# Fitting a nanobody to a BlaI/MecI/CopY family regulator

A surface that mixes nonpolar side chains with charged residues and accessible backbone poses a double problem. A binder must cover the greasy parts closely, yet compensate any polar group that it shields from water. The target here was a BlaI/MecI/CopY family transcriptional regulator from Dubosiella, possibly a single domain of it, and the binder was a nanobody. All structures and binding effects described here were computed, not measured.

Target sequence: MKILTGREFEVMKVIWDANKSLSAGEIQNKLPDLSIYSVQQVLRKLLKDGFVYIEKSKIQVKALTRFFAPVIKESDYVHSFISPQSSFEIASWLIQETQDKEAIQRIEKLIREKKKEWESLDE

Starting nanobody: QVQLQESGGGLVQAGGSLRLSCAASGNTSNIYTDGWYRQAPGKEREFVAGIIFGTITKYADSVKGRFTISRDNAKNTVYLQMNSLKPEDTAVYYCAVSSNLAAVVTGEWDYWGQGTQVTVSS

Here is the predicted structure of the unmutated complex.
Amino acid sequence: MKILTGREFEVMKVIWDANKSLSAGEIQNKLPDLSIYSVQQVLRKLLKDGFVYIEKSKIQVKALTRFFAPVIKESDYVHSFISPQSSFEIASWLIQETQDKEAIQRIEKLIREKKKEWESLDE
Amino acid sequence: QVQLQESGGGLVQAGGSLRLSCAASGNTSNIYTDGWYRQAPGKEREFVAGIIFGTITKYADSVKGRFTISRDNAKNTVYLQMNSLKPEDTAVYYCAVSSNLAAVVTGEWDYWGQGTQVTVSS
Repeated sequence: MKILTGREFEVMKVIWDANKSLSAGEIQNKLPDLSIYSVQQVLRKLLKDGFVYIEKSKIQVKALTRFFAPVIKESDYVHSFISPQSSFEIASWLIQETQDKEAIQRIEKLIREKKKEWESLDE
Repeated sequence: QVQLQESGGGLVQAGGSLRLSCAASGNTSNIYTDGWYRQAPGKEREFVAGIIFGTITKYADSVKGRFTISRDNAKNTVYLQMNSLKPEDTAVYYCAVSSNLAAVVTGEWDYWGQGTQVTVSS
């Protein structure tokens, strides 16, 4: 399992929180403590390891601008470090503490779908 | 380096099942991503399924729900369980591996197998 460094995780967090692919400039705007050069060096490492890929490119201001997207979800990355017991505890805590009725409805749907799957195997 | 050997191909009736295997040998310590591709006659090679860290799976839309990729880390072997086979699944199937997680998206793989023929008759 490859482990993200502190800077790498900060860049990945910006990318994971976005609903779209981001340019190095857009990432840097969210990380004002890093220079554009530092962001670009982190992105080079993330590309080499495969945590991101270039989803698209556009010509902007006479130059080709690359837009980066994550290969794996944040939940996939975090899940690789969390035991099954801790995963259950986090899910239980979410259910107990959430005020989001739509989140509960989505969880309920997942449970129903899983129960249907088990019923078909038992038959 | 890394050598890949596919097996499990053959002739099967439509609706049937096959299980493909890809055994990896050599220096596999930095291989994190495995994939299956297929190439039908006269067509370009296309992505079928990928697995990252032995757990995170991705599938082509045409095979979702019918095919399952998995990995046995102890045997350094990746599998493709193919159920509900259709004549359009007929192709040479190739396994591939990479140290770069993005191979499943980019299609750029470090090592490729030689391929195994799958033929689905109607």

Residues are numbered sequentially along each chain, without an antibody numbering scheme. In the starting model, the binder's CDR1 loop met target Lys2, and CDR2 covered target Met1, Ile72 and Asp76. CDR3 reached target Lys2, the stretch from Leu47 to Phe51, and Tyr53 on a strand. Both chains have a residue 53, so its owner is always specified. Each round altered the best design so far, called the current lead.

## Round 1. Tyr32Asn

Introduced into the starting nanobody, Tyr32Asn produced a predicted gain in binding. The CDR1 tyrosine had rested against target Lys2, whereas the smaller asparagine made no lasting contact. No new interaction at this position explained the gain, although removing the ring may have eased the fit near the target's N-terminus. This variant became the current lead.

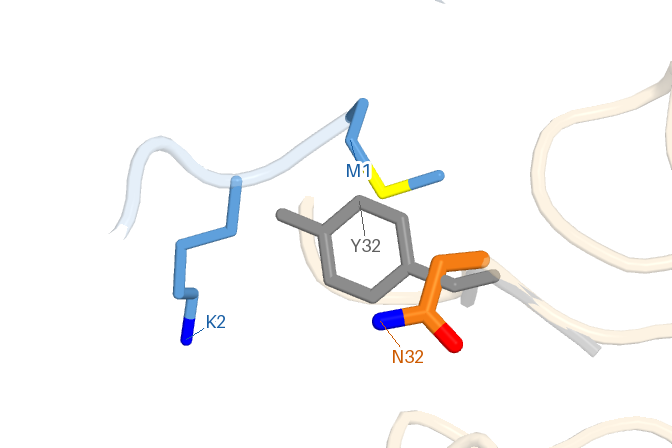
Tyr32Asn beside target Met1 and Lys2, with the old side chain in gray, the new one in orange and target residues in blue. Dashes in these pictures mark polar contacts in a single prediction; a bond that most other predictions lack is treated as absent in the text.

## Round 2. Ile52Thr/Asn100Asp

The Ile52Thr/Asn100Asp variant was predicted to bind far less strongly and was discarded. Ile52 in CDR2 had grazed target Val71 and Ile72, while Asn100 in CDR3 had hydrogen-bonded to the backbone of target Leu47 and Lys48. The variant could not be placed reliably on the target. Aspartate lacks asparagine's donor group and brings negative charge near target Asp49, a plausible liability, but the two replacements could not be judged separately.

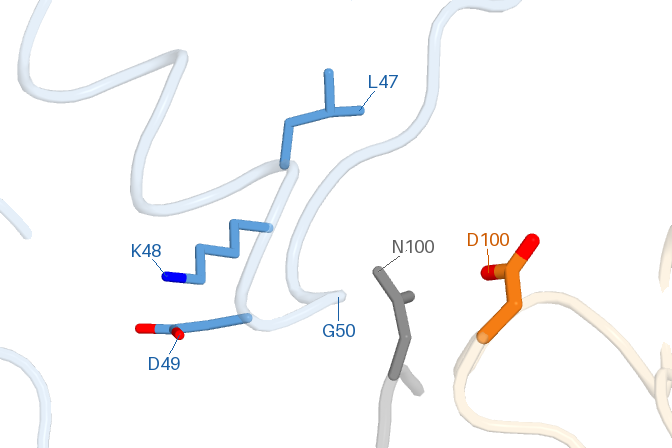
Asn100Asp with target Leu47, Lys48, Asp49 and Gly50.

## Round 3. Phe53Tyr

Phe53Tyr was expected to leave the binder better able to bind the target. This CDR2 ring kept its contact with target Met1, and the tyrosine also formed a hydrogen bond to the backbone of target Lys2. The added hydroxyl probably supplied a polar partner without sacrificing nonpolar contact. The replacement joined Tyr32Asn in the current lead.

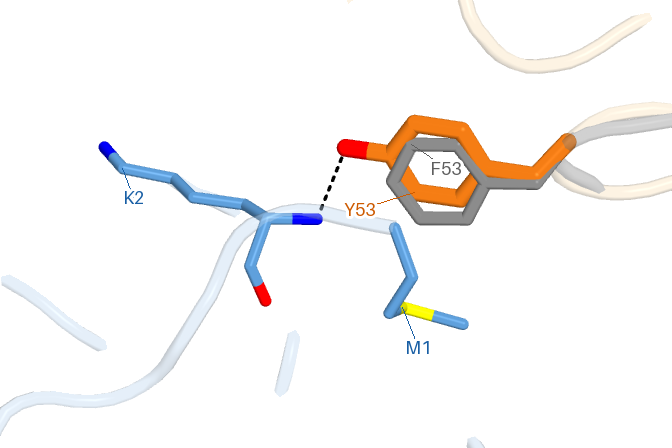
Phe53Tyr in the binder, with target Met1 and Lys2.

## Round 4. Ile52Val

With Ile52Val engineered into it, the nanobody was a looser partner in the model. Valine, one carbon shorter, lost isoleucine's light contact with target Val71 and Ile72. Binder Val105 gained contact with target Val71, but binder Tyr53 lost its bond to target Lys2, and binder Leu101 lost both its backbone bond to target Asp49 and its contact with target Phe51. Ile52 may therefore have helped position its neighbors, and it was retained.

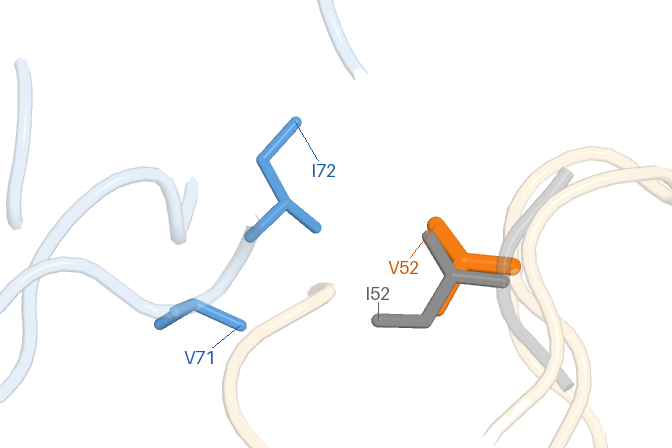
Ile52Val with target Val71 and Ile72.

## Round 5. Ile56Phe/Val105Leu

Ile56Phe/Val105Leu, when placed in the current lead, shifted predicted binding very unfavorably. In CDR2, Ile56 had lain against target Ile72 and Asp76, but phenylalanine kept only Asp76. In CDR3, Leu105 preserved valine's contact with target Tyr53 and extended to target Val71. Losing the nonpolar pairing with Ile72 may have outweighed that extra reach, though neither change was tested alone. Both were dropped.

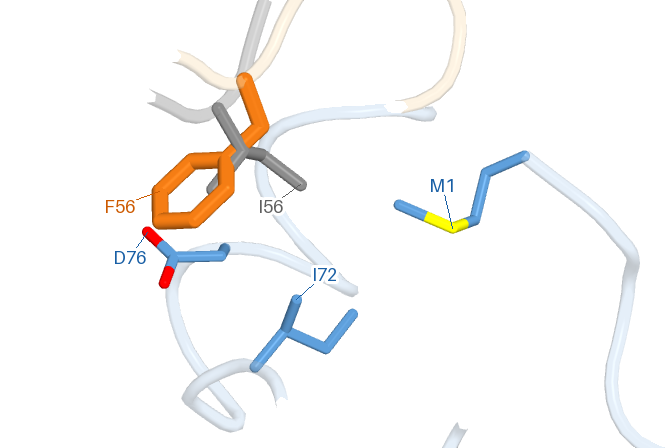
Ile56Phe with target Met1, Ile72 and Asp76.

## Round 6. Asn100Thr

The computed consequence of Asn100Thr was weakened binding. Threonine only brushed target Lys48, Asp49 and Gly50, without asparagine's hydrogen bonds to the Leu47 and Lys48 backbone. Binder Leu101 gained target Met1 but lost its Asp49 bond and Phe51 contact, and binder Tyr53 lost its bond to target Lys2. Together with the aspartate variant, this suggested a need for a donor with asparagine's reach. Asn100 stayed.

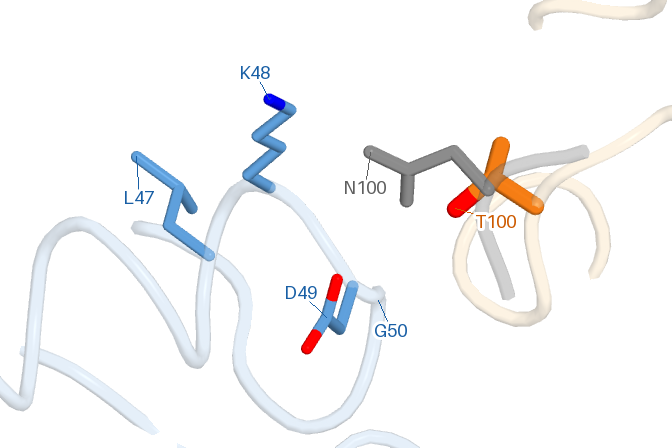
Asn100Thr with target residues Leu47 through Gly50.

## Round 7. Tyr53Leu

Introduced into the current lead, Tyr53Leu produced a large predicted loss in binding. Leucine gave up both the contact with target Met1 and the bond to the target Lys2 backbone, merely skimming Lys2 and Ile72. Binder Ile52 settled more closely against target Ile72, without making up the deficit. Hydrophobicity alone seemed insufficient at a position where aromatic rings had reached the methionine, and the tyrosine was kept.

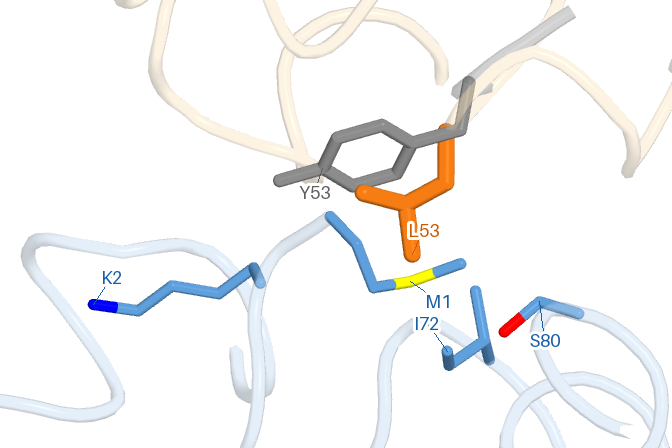
Tyr53Leu in the binder, with target Met1, Lys2, Ile72 and Ser80.

## Round 8. Tyr53Arg/Ala102Asn

The Tyr53Arg/Ala102Asn variant probably bound much less strongly, according to the calculation. Binder Arg53 still lay against target Met1 but made no bond to Lys2. In CDR3, Asn102 kept alanine's contact with target Gly50 and added Val71, while binder Asn100 and Leu101 lost their bonds to target Leu47 and Asp49, respectively. Either a positive charge near target Lys2 or crowding within CDR3 could have contributed. Neither replacement was kept.

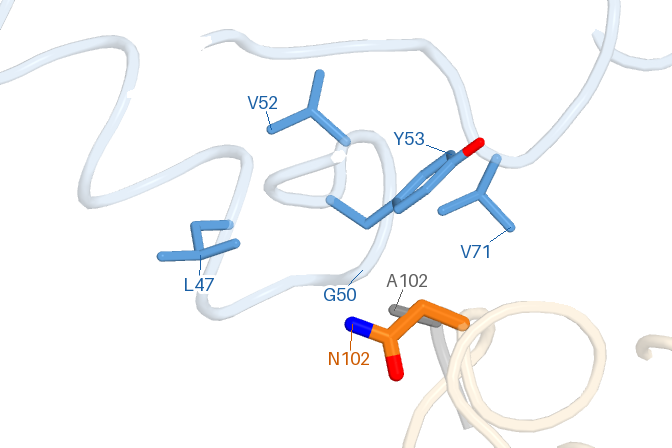
Ala102Asn with target Leu47, Gly50, Val52, Tyr53 and Val71.

## Round 9. Ser99Phe

Ser99Phe was expected to leave the binder less able to bind the target. In the current lead, this CDR3 serine made only glancing contact with target Asp49, and phenylalanine found no steady partner. Binder Tyr53 lost its bond to target Lys2, and binder Leu101 lost its hold on target Asp49 and Phe51. The bulky ring may have disturbed the loop's seating, so serine remained.

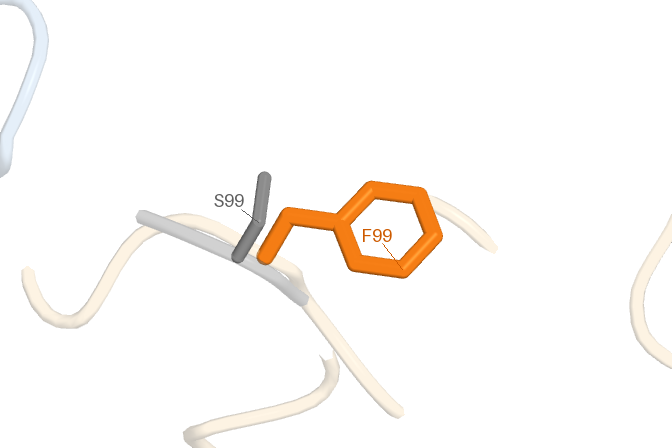
Ser99Phe, with no target residue near enough to be drawn.

## Round 10. Tyr53Phe/Thr106Asn

Engineering in Tyr53Phe/Thr106Asn made the nanobody a far looser partner in the model. Binder Phe53 retained target Met1 but lacked the bond to Lys2. Thr106 in CDR3 had lightly touched target Tyr53, whereas asparagine did not, and binder Ala102 lost contact with target Gly50. Round 3 had shown a more moderate difference between phenylalanine and tyrosine alone, so Thr106Asn probably added to the penalty. The pair was rejected.

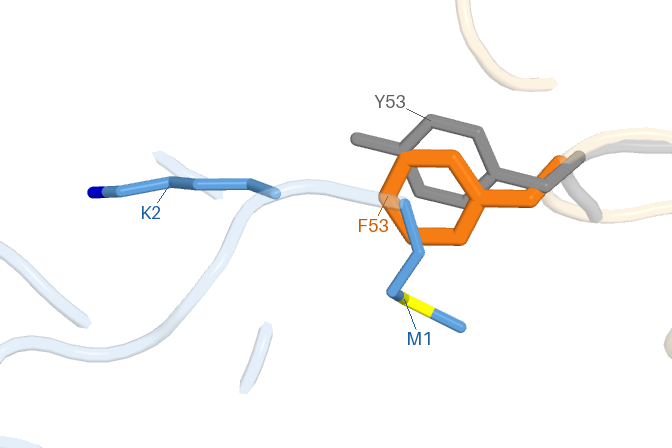
Tyr53Phe in the binder, with target Met1 and Lys2.

## Round 11. Ala102Pro

Placed in the current lead, Ala102Pro shifted computed binding sharply for the worse. Proline kept the contact with target Gly50 and reached Val71, whose backbone also gained a hydrogen bond from binder Lys58. However, binder Asn100 lost its bonds to target Leu47 and Lys48, and binder Tyr53 its bond to target Lys2. As with Asn102, a larger residue may have displaced the loop, and proline also restricts the backbone. Alanine was retained.

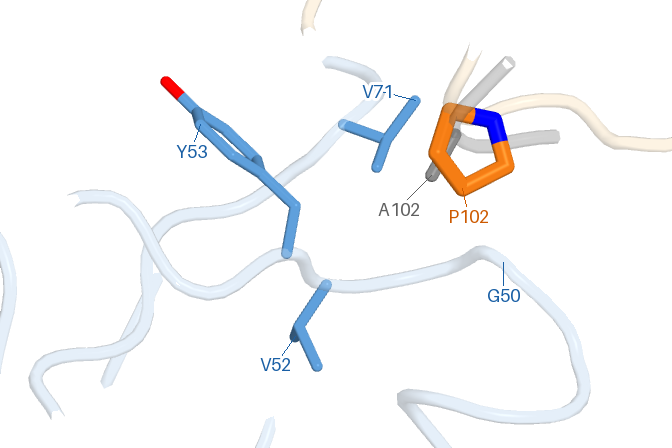
Ala102Pro with target Gly50, Val52, Tyr53 and Val71.

## Round 12. Ile31Leu/Tyr53Phe

The predicted consequence of Ile31Leu/Tyr53Phe was weakened binding. Neither isoleucine nor leucine at CDR1 position 31 made steady contact with the target. Binder Phe53 again kept target Met1 while forfeiting the Lys2 backbone bond. Reversing round 3 could account for the loss, leaving the effect of Ile31Leu uncertain. The current lead was unchanged.

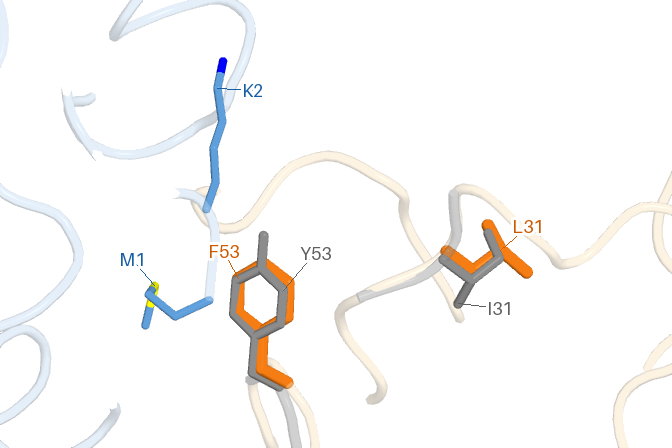
Ile31Leu/Tyr53Phe with target Met1 and Lys2.

## Round 13. Leu101Met/Val105Phe

Introduced into the current lead, Leu101Met/Val105Phe produced a predicted gain in binding. Met101 kept leucine's contacts with target Gly50 and Phe51, though not its Ile72 contact or its backbone bond to Asp49. Phe105 covered target Val71 as well as target Tyr53. Elsewhere, binder Tyr53 lost its bond to target Lys2, and binder Ala102 loosened from target Gly50.

A flexible methionine and a broad ring may have fitted this nonpolar surface well enough to offset those losses, but neither could be credited alone. Both entered the current lead.

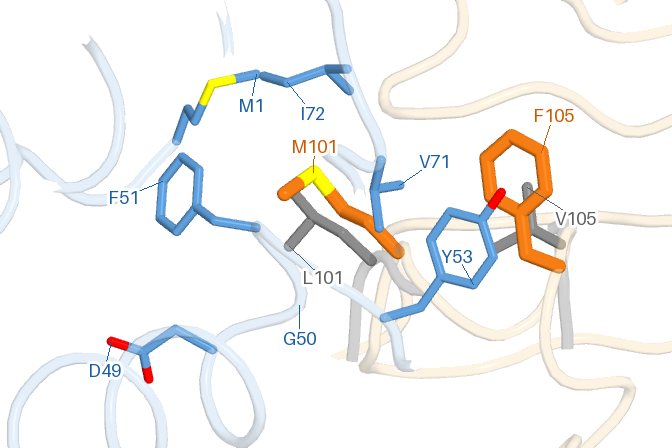
Leu101Met/Val105Phe with target Asp49, Gly50, Phe51, Tyr53, Val71 and Ile72.

## Round 14. Met101Phe/Ala102Leu

The Met101Phe/Ala102Leu variant was calculated to bind far less strongly. Met101 had fitted against target Gly50 and Phe51, with Ala102 just brushing target Gly50, Val52, Tyr53 and Val71. No dependable binding arrangement emerged for the variant. Adding bulk at adjacent positions plausibly overfilled the space, consistent with the earlier enlargements at 102. The pair was discarded.

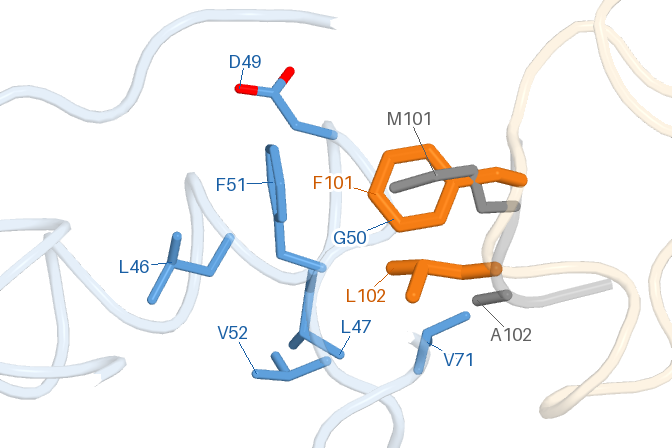
Met101Phe/Ala102Leu laid onto the earlier design's pose, with target Leu47, Asp49, Gly50, Phe51, Val52 and Val71.

## Round 15. Tyr53Phe/Met101Ala

Tyr53Phe/Met101Ala was expected to leave the binder much less able to bind the target. Binder Phe53 kept target Met1 and added Ile72, while Ala101 kept target Gly50 but lost Phe51. Because the current lead already lacked the tyrosine's bond to target Lys2, the lost Phe51 contact was the likelier cause, although it was not isolated. Both replacements were dropped.

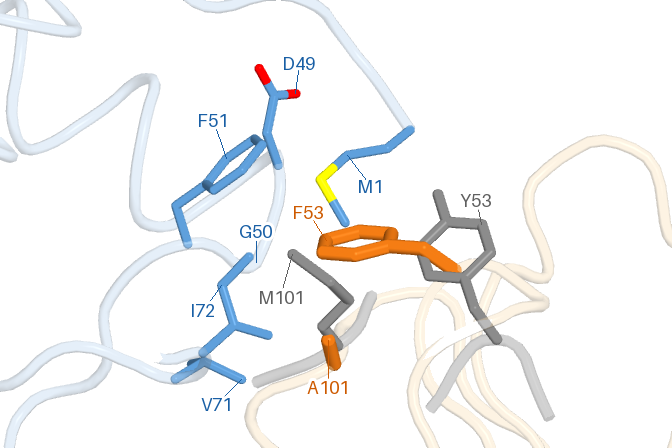
Tyr53Phe/Met101Ala with target Met1, Gly50, Phe51, Val71 and Ile72.

## Round 16. Met101Val/Phe105Leu

With Met101Val/Phe105Leu engineered in, the nanobody was predicted to be a far looser partner. The original residues had covered target Gly50 and Phe51 from position 101, and target Tyr53 and Val71 from position 105. The variant's position on the target was too uncertain to assign contacts. Shrinking both side chains probably removed too much nonpolar surface, and the current lead stood.

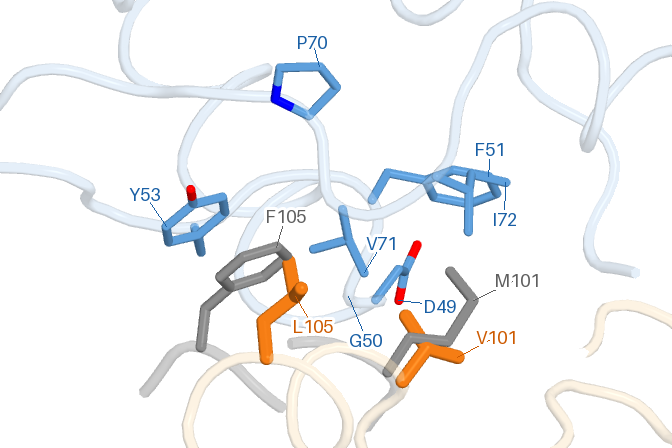
Met101Val/Phe105Leu with target Gly50, Phe51, Tyr53, Pro70 and Val71.

## Round 17. Phe105Trp

Phe105Trp, when placed in the current lead, left predicted binding about where it was. Tryptophan preserved the contacts with target Tyr53 and Val71 and added a hydrogen bond to the Val71 backbone. The new bond may only have repaid the cost of taking its polar groups out of water. With no clear advantage to tryptophan, phenylalanine was kept.

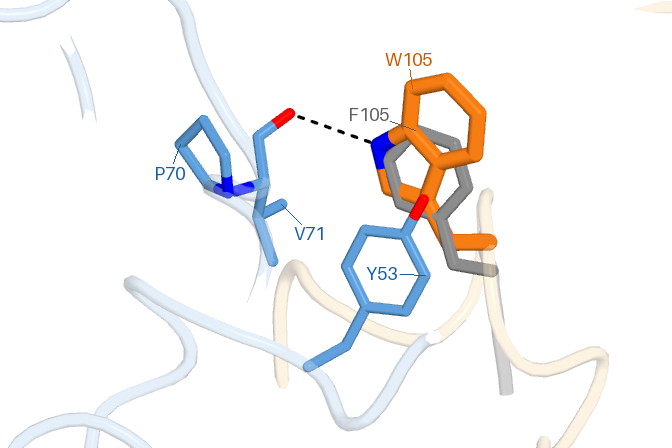
Phe105Trp with target Tyr53, Pro70 and Val71.

## The resulting design

The best design overall came from round 13 and carried Tyr32Asn/Phe53Tyr/Leu101Met/Val105Phe. It was predicted to bind far better than the starting nanobody, and its interface was modelled with confidence.

Final sequence: QVQLQESGGGLVQAGGSLRLSCAASGNTSNINTDGWYRQAPGKEREFVAGIIYGTITKYADSVKGRFTISRDNAKNTVYLQMNSLKPEDTAVYYCAVSSNMAAVFTGEWDYWGQGTQVTVSS

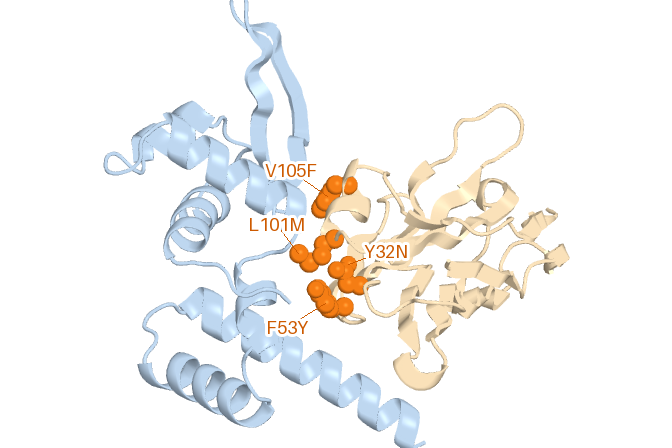
The whole final complex, with the target in pale blue, the binder in pale orange and the side chains that differ from the start as orange spheres.

## What the target wants from a binder

The predictions favored an interface carried by binder positions 53, 56, 100, 101 and 105. In CDR2, they favored tyrosine at 53 against target Met1, although its bond to Lys2 did not persist, and isoleucine at 56 against target Ile72 and Asp76. In CDR3, they favored asparagine at 100 to bond with the target's Leu47 and Lys48 backbone. Position 101 suited a long nonpolar side chain reaching target Gly50 and Phe51, with methionine doing best in combination with an aromatic ring at 105. That ring, either phenylalanine or tryptophan, spanned target Tyr53 and Val71.

Around these contacts, the models preferred asparagine to tyrosine at binder position 32, isoleucine at 52, and small residues at 99 and 102. They disfavored leucine at 53, threonine at 100 and proline at 102. Paired replacements also argued, less directly, against an acid at 100, a short side chain at 101 and added bulk at both 101 and 102. Extra contacts did not ensure better predicted binding, particularly when they came at the expense of the loops' existing fit.